Changing a minibinder against a stress-response A/B barrel protein

Our target was a stress-response A/B barrel domain-containing protein from the fungal family Schizophyllaceae, possibly just one domain of it.

Target sequence: MPVAHIITFKLKEDVDLPAARKLFERVYEFKEICKKPDGTTYVKAIRGGKQVTEGLLGQLAKGWEYAFLFAFEFTTDLEYFLLKDPEHQKFAADFRPLLADAIALTFEDRAFE

Starting minibinder, 73 residues: SYVERVANSSFSRLLVEVVAEDLHKAGKPGDDSEVARKAIQEKIENALGMLGLEDEEIMQELVRRVKEEWAKQ

The predicted pose of the binder on its target:
């Protein structure tokens, strides 16, 4: 079943934003560089960016600053991405020290129960 | 129980396996129960990457399961 994974987060106040941007650009490489042991790619879609900060949409974001959405065909691909993929592991190690907070949301497409 | 249901999930089982394998490769057994527990907890936190786990009961159950899995080597 197709599954989506959304991570939304806040950066620490002392983070160098140009350095963070370089890390954000690395996320978009995952579609090409993240591969299962058999050499096949498995990250189907990536969308992300800074939250809109203006007006009511900004207020409704409740202080969350960024979000990324990842799409996978199977939940097992998401599990591999999060726990075993060496490219994701390298990225997470570089990025984790910059985080003040994060929330992860995971759901199957059209699953409402 | 809720803790058991969470720890029995596919993601939790895979996390336990990954951390236990990492401990095995490091070749470092705990010689002190508290030191070993803290080391395992740190590896669980690192394996979760950008994801946070704040529930202490769930964390300690995962630590217990990592110790069990590590002992199987």
């Amino acid at each position: 079943m197709p599954v989506a994974h959304i991570i939304t987060f806040k950066l620490k106040e002392d983070v160098d934003l140009p350095a963070a941007r370089k890390l954000f650009e690395r996320v978009y490489e995952f579609k090409e560089i993240c591969k299962k042991p058999d050499g096949t790619t498995y990250v189907k879609a990536i969308r992300g960016g800074k939250q809109v900060t203006e007006g009511l949409l900004g207020q409704l974001a409740k202080g969350w600053e960024y979000a990324f959405l990842f799409a996978f065909e199977f939940t097992t691909d998401l599990e591999y991405f999060l726990l075993k993929d060496p490219e994701h592991q390298k990225f997470a190690a570089d990025f984790r020290p910059l985080l003040a907070d994060a929330i992860a949301l995971t759901f199957e497409d059209r699953a409402f129960e | 129980s809720y803790v058991e249901r969470v720890a029995n999930s596919s993601f939790s089982r895979l996390l336990v396996e990954v951390v236990a394998e990492d401990l095995h490769k490091a070749g470092k057994p705990g010689d002190d129960s508290e030191v070993a527990r803290k080391a395992i907890q740190e590896k669980i936190e690192n394996a979760l990457g950008m994801l946070g786990l704040e529930d202490e009961e769930i964390m300690q159950e995962l630590v217990r399961r990592v110790k069990e899995e590590w002992a199987k080597q």

The site combined a helical stretch of the target, including E79, L82, L83, K84 and R96, with nonpolar residues such as I7 in a strand and L99 in a loop. The binder approached it with its second and third helices and a loop.

Every structure and outcome you will hear about was predicted by computer, not measured. Each design was made from, and compared with, the best one so far, which I'll call the template. Changes always refer to the binder.

Design 1. We began with M50L+L51V+Q60K. In the loop, M50 packed against the target's I7, F91, F95 and L99, while L51 only grazed the target. Q60, in helix 4, made no lasting contact. The combination was computed to be neutral, so the template stayed. L50 traded the target's F91 for A92 and R96, and V51 reached its A102 and A104, but the binder's F11 lost its hold on target E79. Gains and losses may have cancelled.

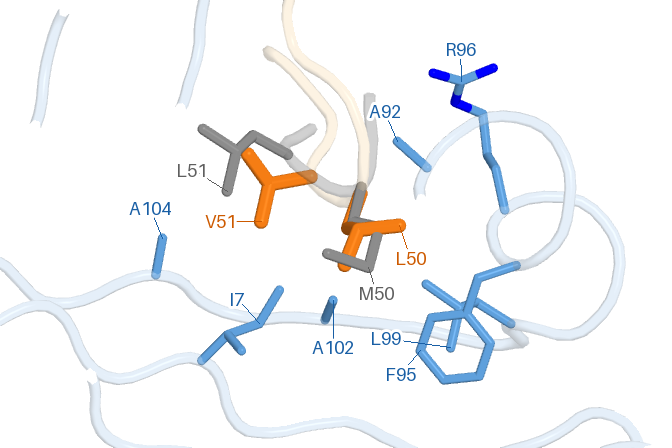
M50L+L51V, with old side chains in gray, new ones in orange and target residues, including I7, F95, L99 and A104, in blue. These views use one predicted model apiece and draw its polar contacts as dashes; the text goes by what most predictions agree on, which may be fewer bonds.

Design 2. Next came L15K+V18M+M50K. In helix 2, L15 and V18 rested on the target's L83 and K84, and M50 occupied its nonpolar patch. This was computed to be strongly unfavorable, with no reliable placement of the binder. Putting two charges against greasy surfaces was probably costly, though we cannot separate the three changes.

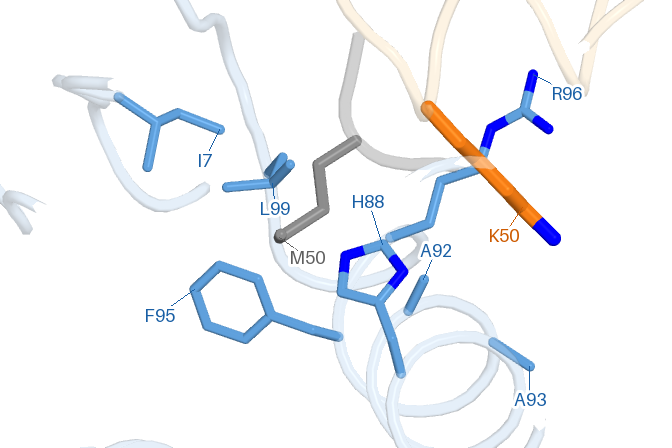
M50K laid onto the template's pose, near target I7, F95, R96 and L99.

Design 3. F11L+A47V+M50L also replaced M50, along with F11, which packed on the target's E79, L82 and L83, and A47, which brushed those two leucines from helix 3. The result was computed to be highly unfavorable, and the pose was uncertain. Staying hydrophobic was not enough, perhaps because shape mattered too.

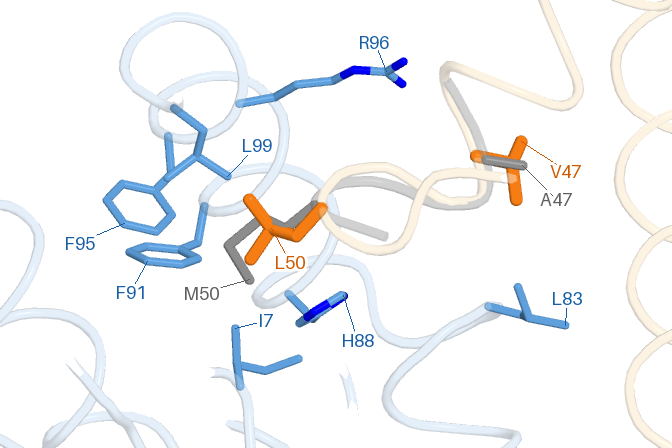
A47V+M50L beside target I7, L83, F91, F95 and L99.

Design 4. F11V+L15F+G49L altered two side chains lying on the target's L83, plus a loop glycine that skimmed its A92 and R96. It was computed to be very unfavorable, yielding no trustworthy complex. Moving the aromatic ring one turn along the helix may have spoiled the fit, or the loop may have needed glycine's flexibility.

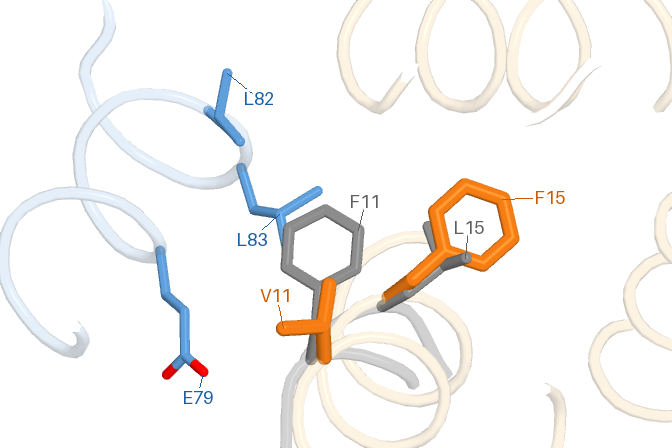
F11V+L15F with target E79, L82 and L83.

Design 5. M50R changed only the methionine lying against the target's I7, F91, F95 and L99. It was computed to be unfavorable. The arginine packed only on target R96, which lost its hydrogen bonds to the binder's E45 and N46. A positive charge probably suited neither the nonpolar patch nor the neighboring arginine.

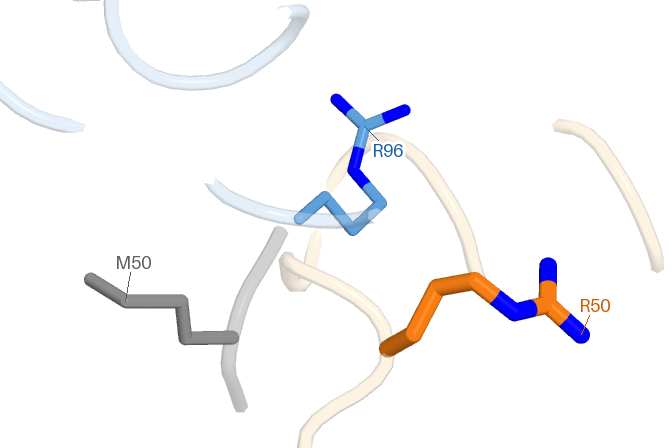
M50R near target R96, with the old binder laid onto the new pose.

Design 6. L14H replaced a helix 2 leucine that packed on the target's E79 and L83. The histidine was computed to be unfavorable, and the binder's position became unclear. A flat, polar ring plausibly covered L83 less well.

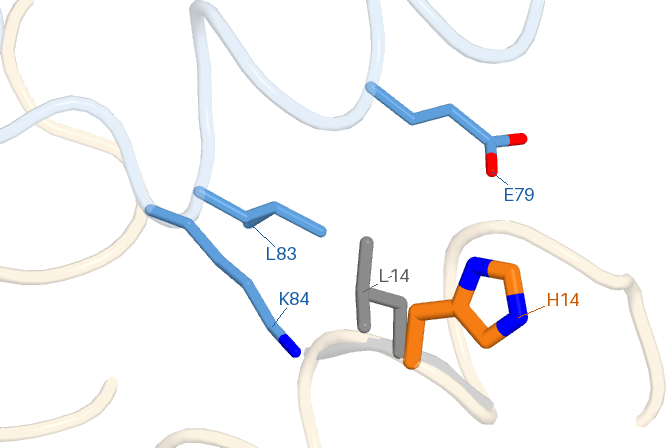
L14H beside target E79, L83 and K84.

Design 7. S10M+V18F+N46Q involved three contacts: S10 hydrogen-bonded to the target's E79, V18 leaned on its K84, and N46 hydrogen-bonded to its R96. Together the changes were computed to be strongly unfavorable, with no dependable pose. Methionine lacks serine's hydroxyl, and the other two larger side chains may not have fitted.

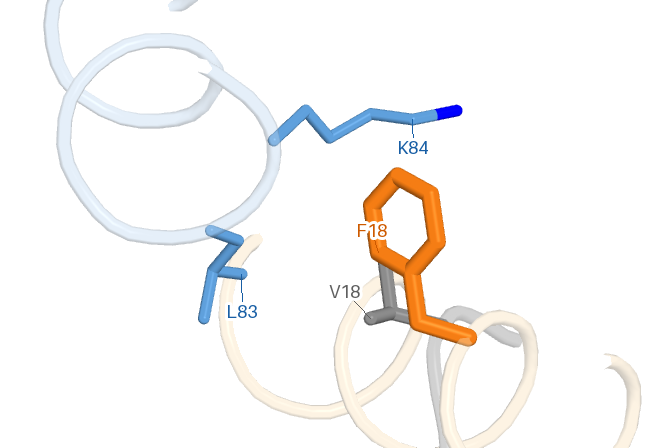
V18F laid onto the template's pose, next to target L83 and K84.

Design 8. Here was M50L alone, at the methionine touching the target's I7, F91, F95 and L99. The swap was computed to be unfavorable. Leucine kept most of those partners, exchanging F91 for R96, so the contacts hardly explain it. Comparison with design 1 suggests that L51V, Q60K or both had offset a cost there.

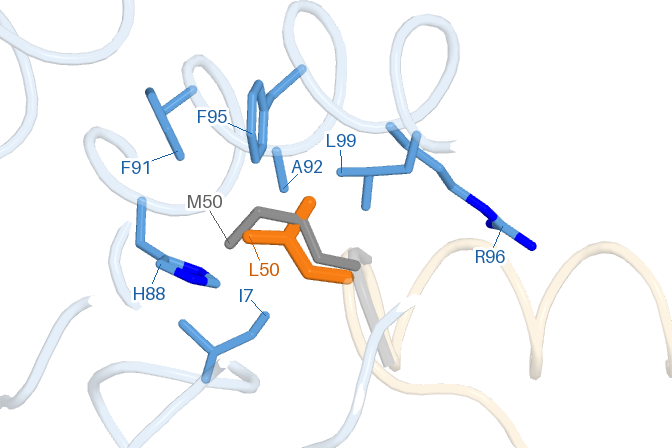
M50L among target I7, F91, F95, R96 and L99.

Design 9. S10N+L15I+N46E changed the hydrogen-bond partners of the target's E79 and R96, and a leucine on its L83. Computed to be markedly unfavorable, it gave no convincing pose. Asparagine can donate a hydrogen bond and glutamate can pair with arginine, so the trouble may have been geometry, including isoleucine's different branching.

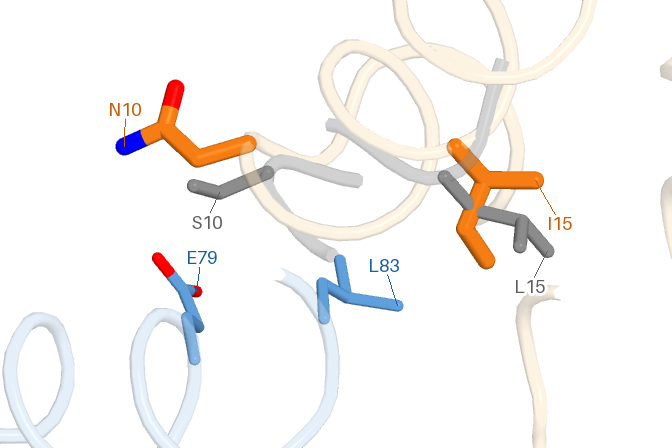
S10N+L15I facing target E79 and L83.

Design 10. S10P changed just the serine bonded to the target's E79, near the start of helix 2. That was computed to be unfavorable and left the binder without a clear placement. Proline has neither a hydroxyl nor a backbone NH to offer a carboxylate, which may be why.

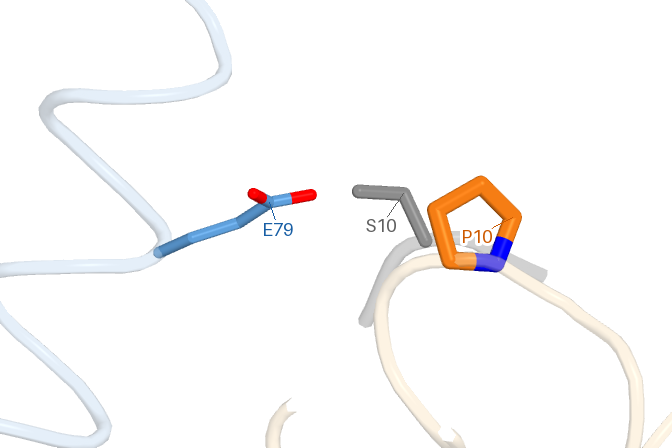
S10P next to target E79.

Design 11. In V6E+I40V+M50F, the old V6 and I40, in helices 1 and 3, had no regular target contact, while M50 sat in the nonpolar patch. The set was computed to be highly unfavorable, and no pose could be trusted. The rigid ring might have fitted poorly, or the other changes might have disturbed the binder's fold.

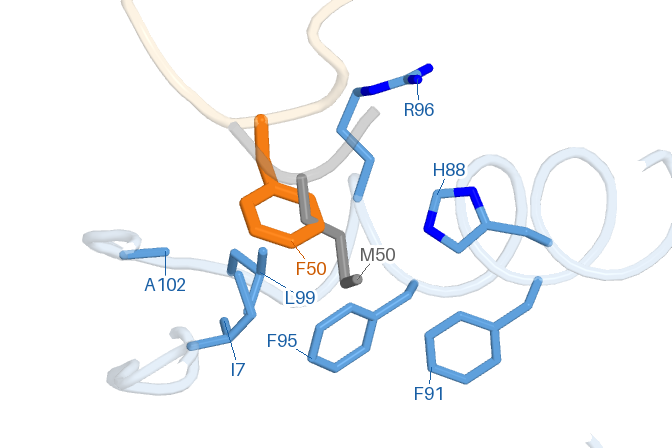
M50F amid target I7, F91, F95 and L99.

Design 12. L51S replaced the loop leucine that lightly touched the target's H5, I7, L82 and A104. It was computed to be favorable and became the template. Serine made no persistent contact, but the binder shifted. Its K43 and A47 now packed on target L83 and L82, and E45 traded a backbone hydrogen bond with target R96 for a salt bridge. M50 left target I7 and F91. Removing a bulky, little-used side chain may have let helix 3 settle against the target.

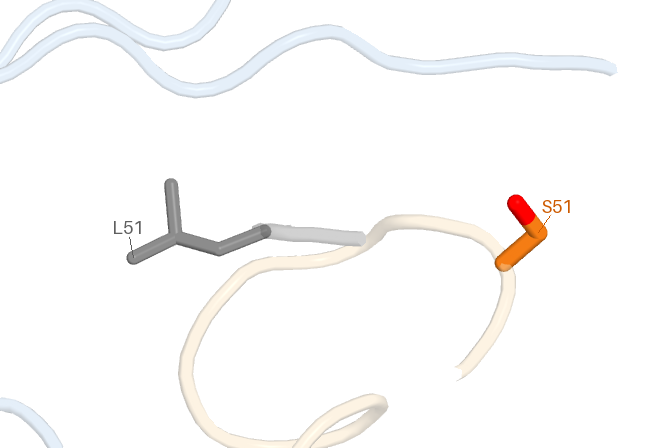
L51S, with the old binder laid onto the new pose and no target residue close enough to draw.

Design 13. On that template came E45D+G52K+E68A. E45 held the salt bridge to the target's R96, while loop residue G52 and helix 4 residue E68 had no consistent target contact. The trio was computed to be favorable, and all three were carried forward. D45 kept the bridge and also packed on R96, M50 gained target A100, and K52 and A68 remained unengaged. The shorter acid may have fitted more snugly, but it was never tried alone.

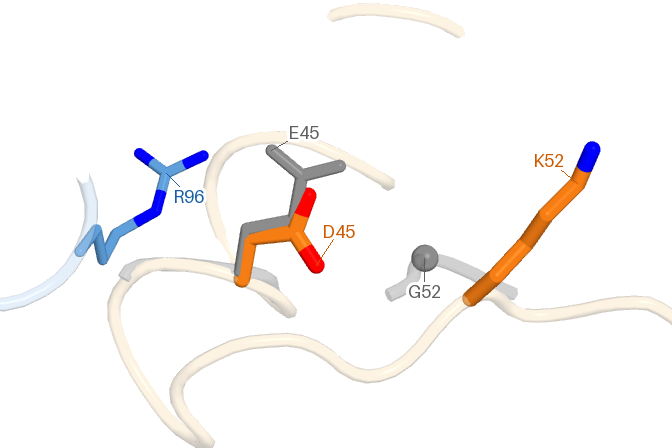
E45D+G52K, shown with target R96.

Design 14. S10P+E42Q+N46T replaced the serine bonded to the target's E79 and two partners of its R96: E42, by now in a salt bridge, and the hydrogen-bonding N46. This was computed to be very unfavorable. P10 scarcely reached E79, Q42 lost steady contact, and T46 only brushed target H88 and A92. The binder's L48 and M50 gained packing on target L82 and R96, apparently too little to make up for the lost polar bonds.

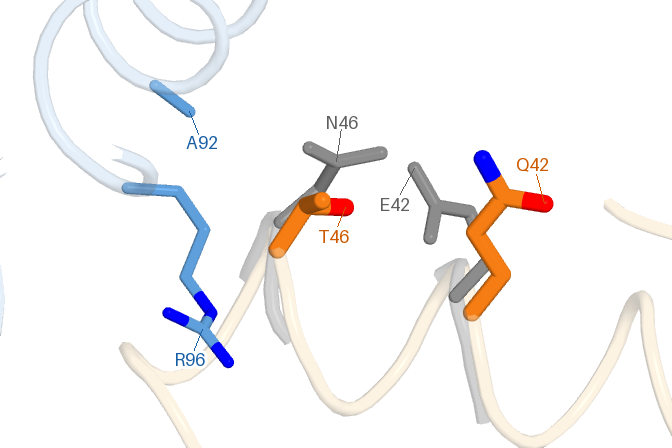
E42Q+N46T near target A92 and R96.

Design 15. L14S returned to the leucine on the target's E79 and L83. Serine was computed to be unfavorable. It hydrogen-bonded to E79 but no longer packed on L83, which suggests the nonpolar contact was worth more.

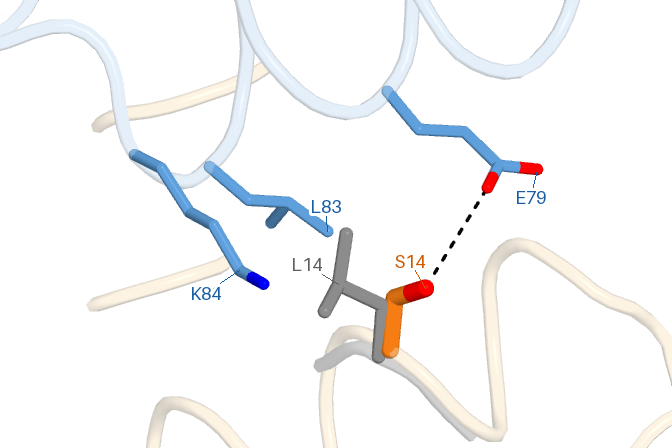
L14S with target E79, L83 and K84.

Design 16. L14K put a long, charged side chain in place of that same leucine on target E79 and L83. The change was computed to be unfavorable. Lysine packed on E79 and formed a salt bridge with it, but gave up L83, and the binder's F11 stopped packing on E79. As with histidine and serine, polarity seemed a poor trade here.

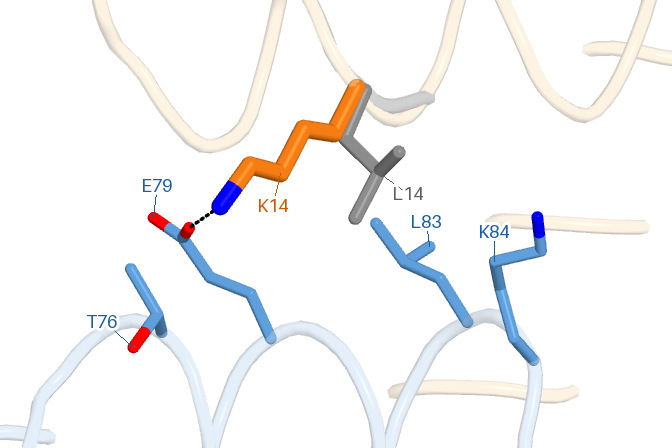
L14K near target T76, E79, L83 and K84.

The best overall was design 13, carrying E45D+L51S+G52K+E68A. It was computed to be far more favorable than the start, with a confidently predicted interface.

Final sequence: SYVERVANSSFSRLLVEVVAEDLHKAGKPGDDSEVARKAIQEKIDNALGMSKLEDEEIMQELVRRVKAEWAKQ

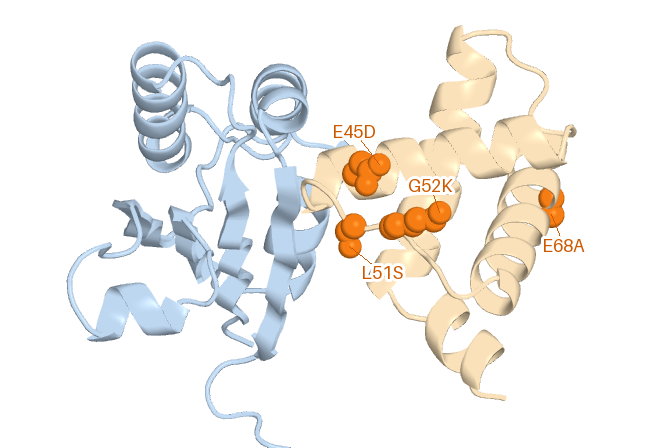
The final complex, with the target in pale blue, the binder in pale orange and side chains that differ from the start as orange spheres.

So what did this target want? The predictions favored nonpolar cover for its L82 and L83, supplied by the binder's F11, L14, L15 and A47, with K43 also on L83 and V18 on target K84. They favored a hydrogen-bond donor, S10, for target E79, and the acids E42 and D45 with the amide N46 around target R96. In the loop they favored a small residue, serine, at 51 and flexible methionine at 50, which ended up against target L99, A100 and D101, while the binder's L48 met target A104.

They argued against proline at 10, polar side chains at 14, arginine or leucine at 50, and stripping away R96's partners. Most other positions were changed only in combinations, so their preferences are less certain. And at position 14, even a new hydrogen bond or salt bridge was not predicted to repay the loss of hydrophobic packing.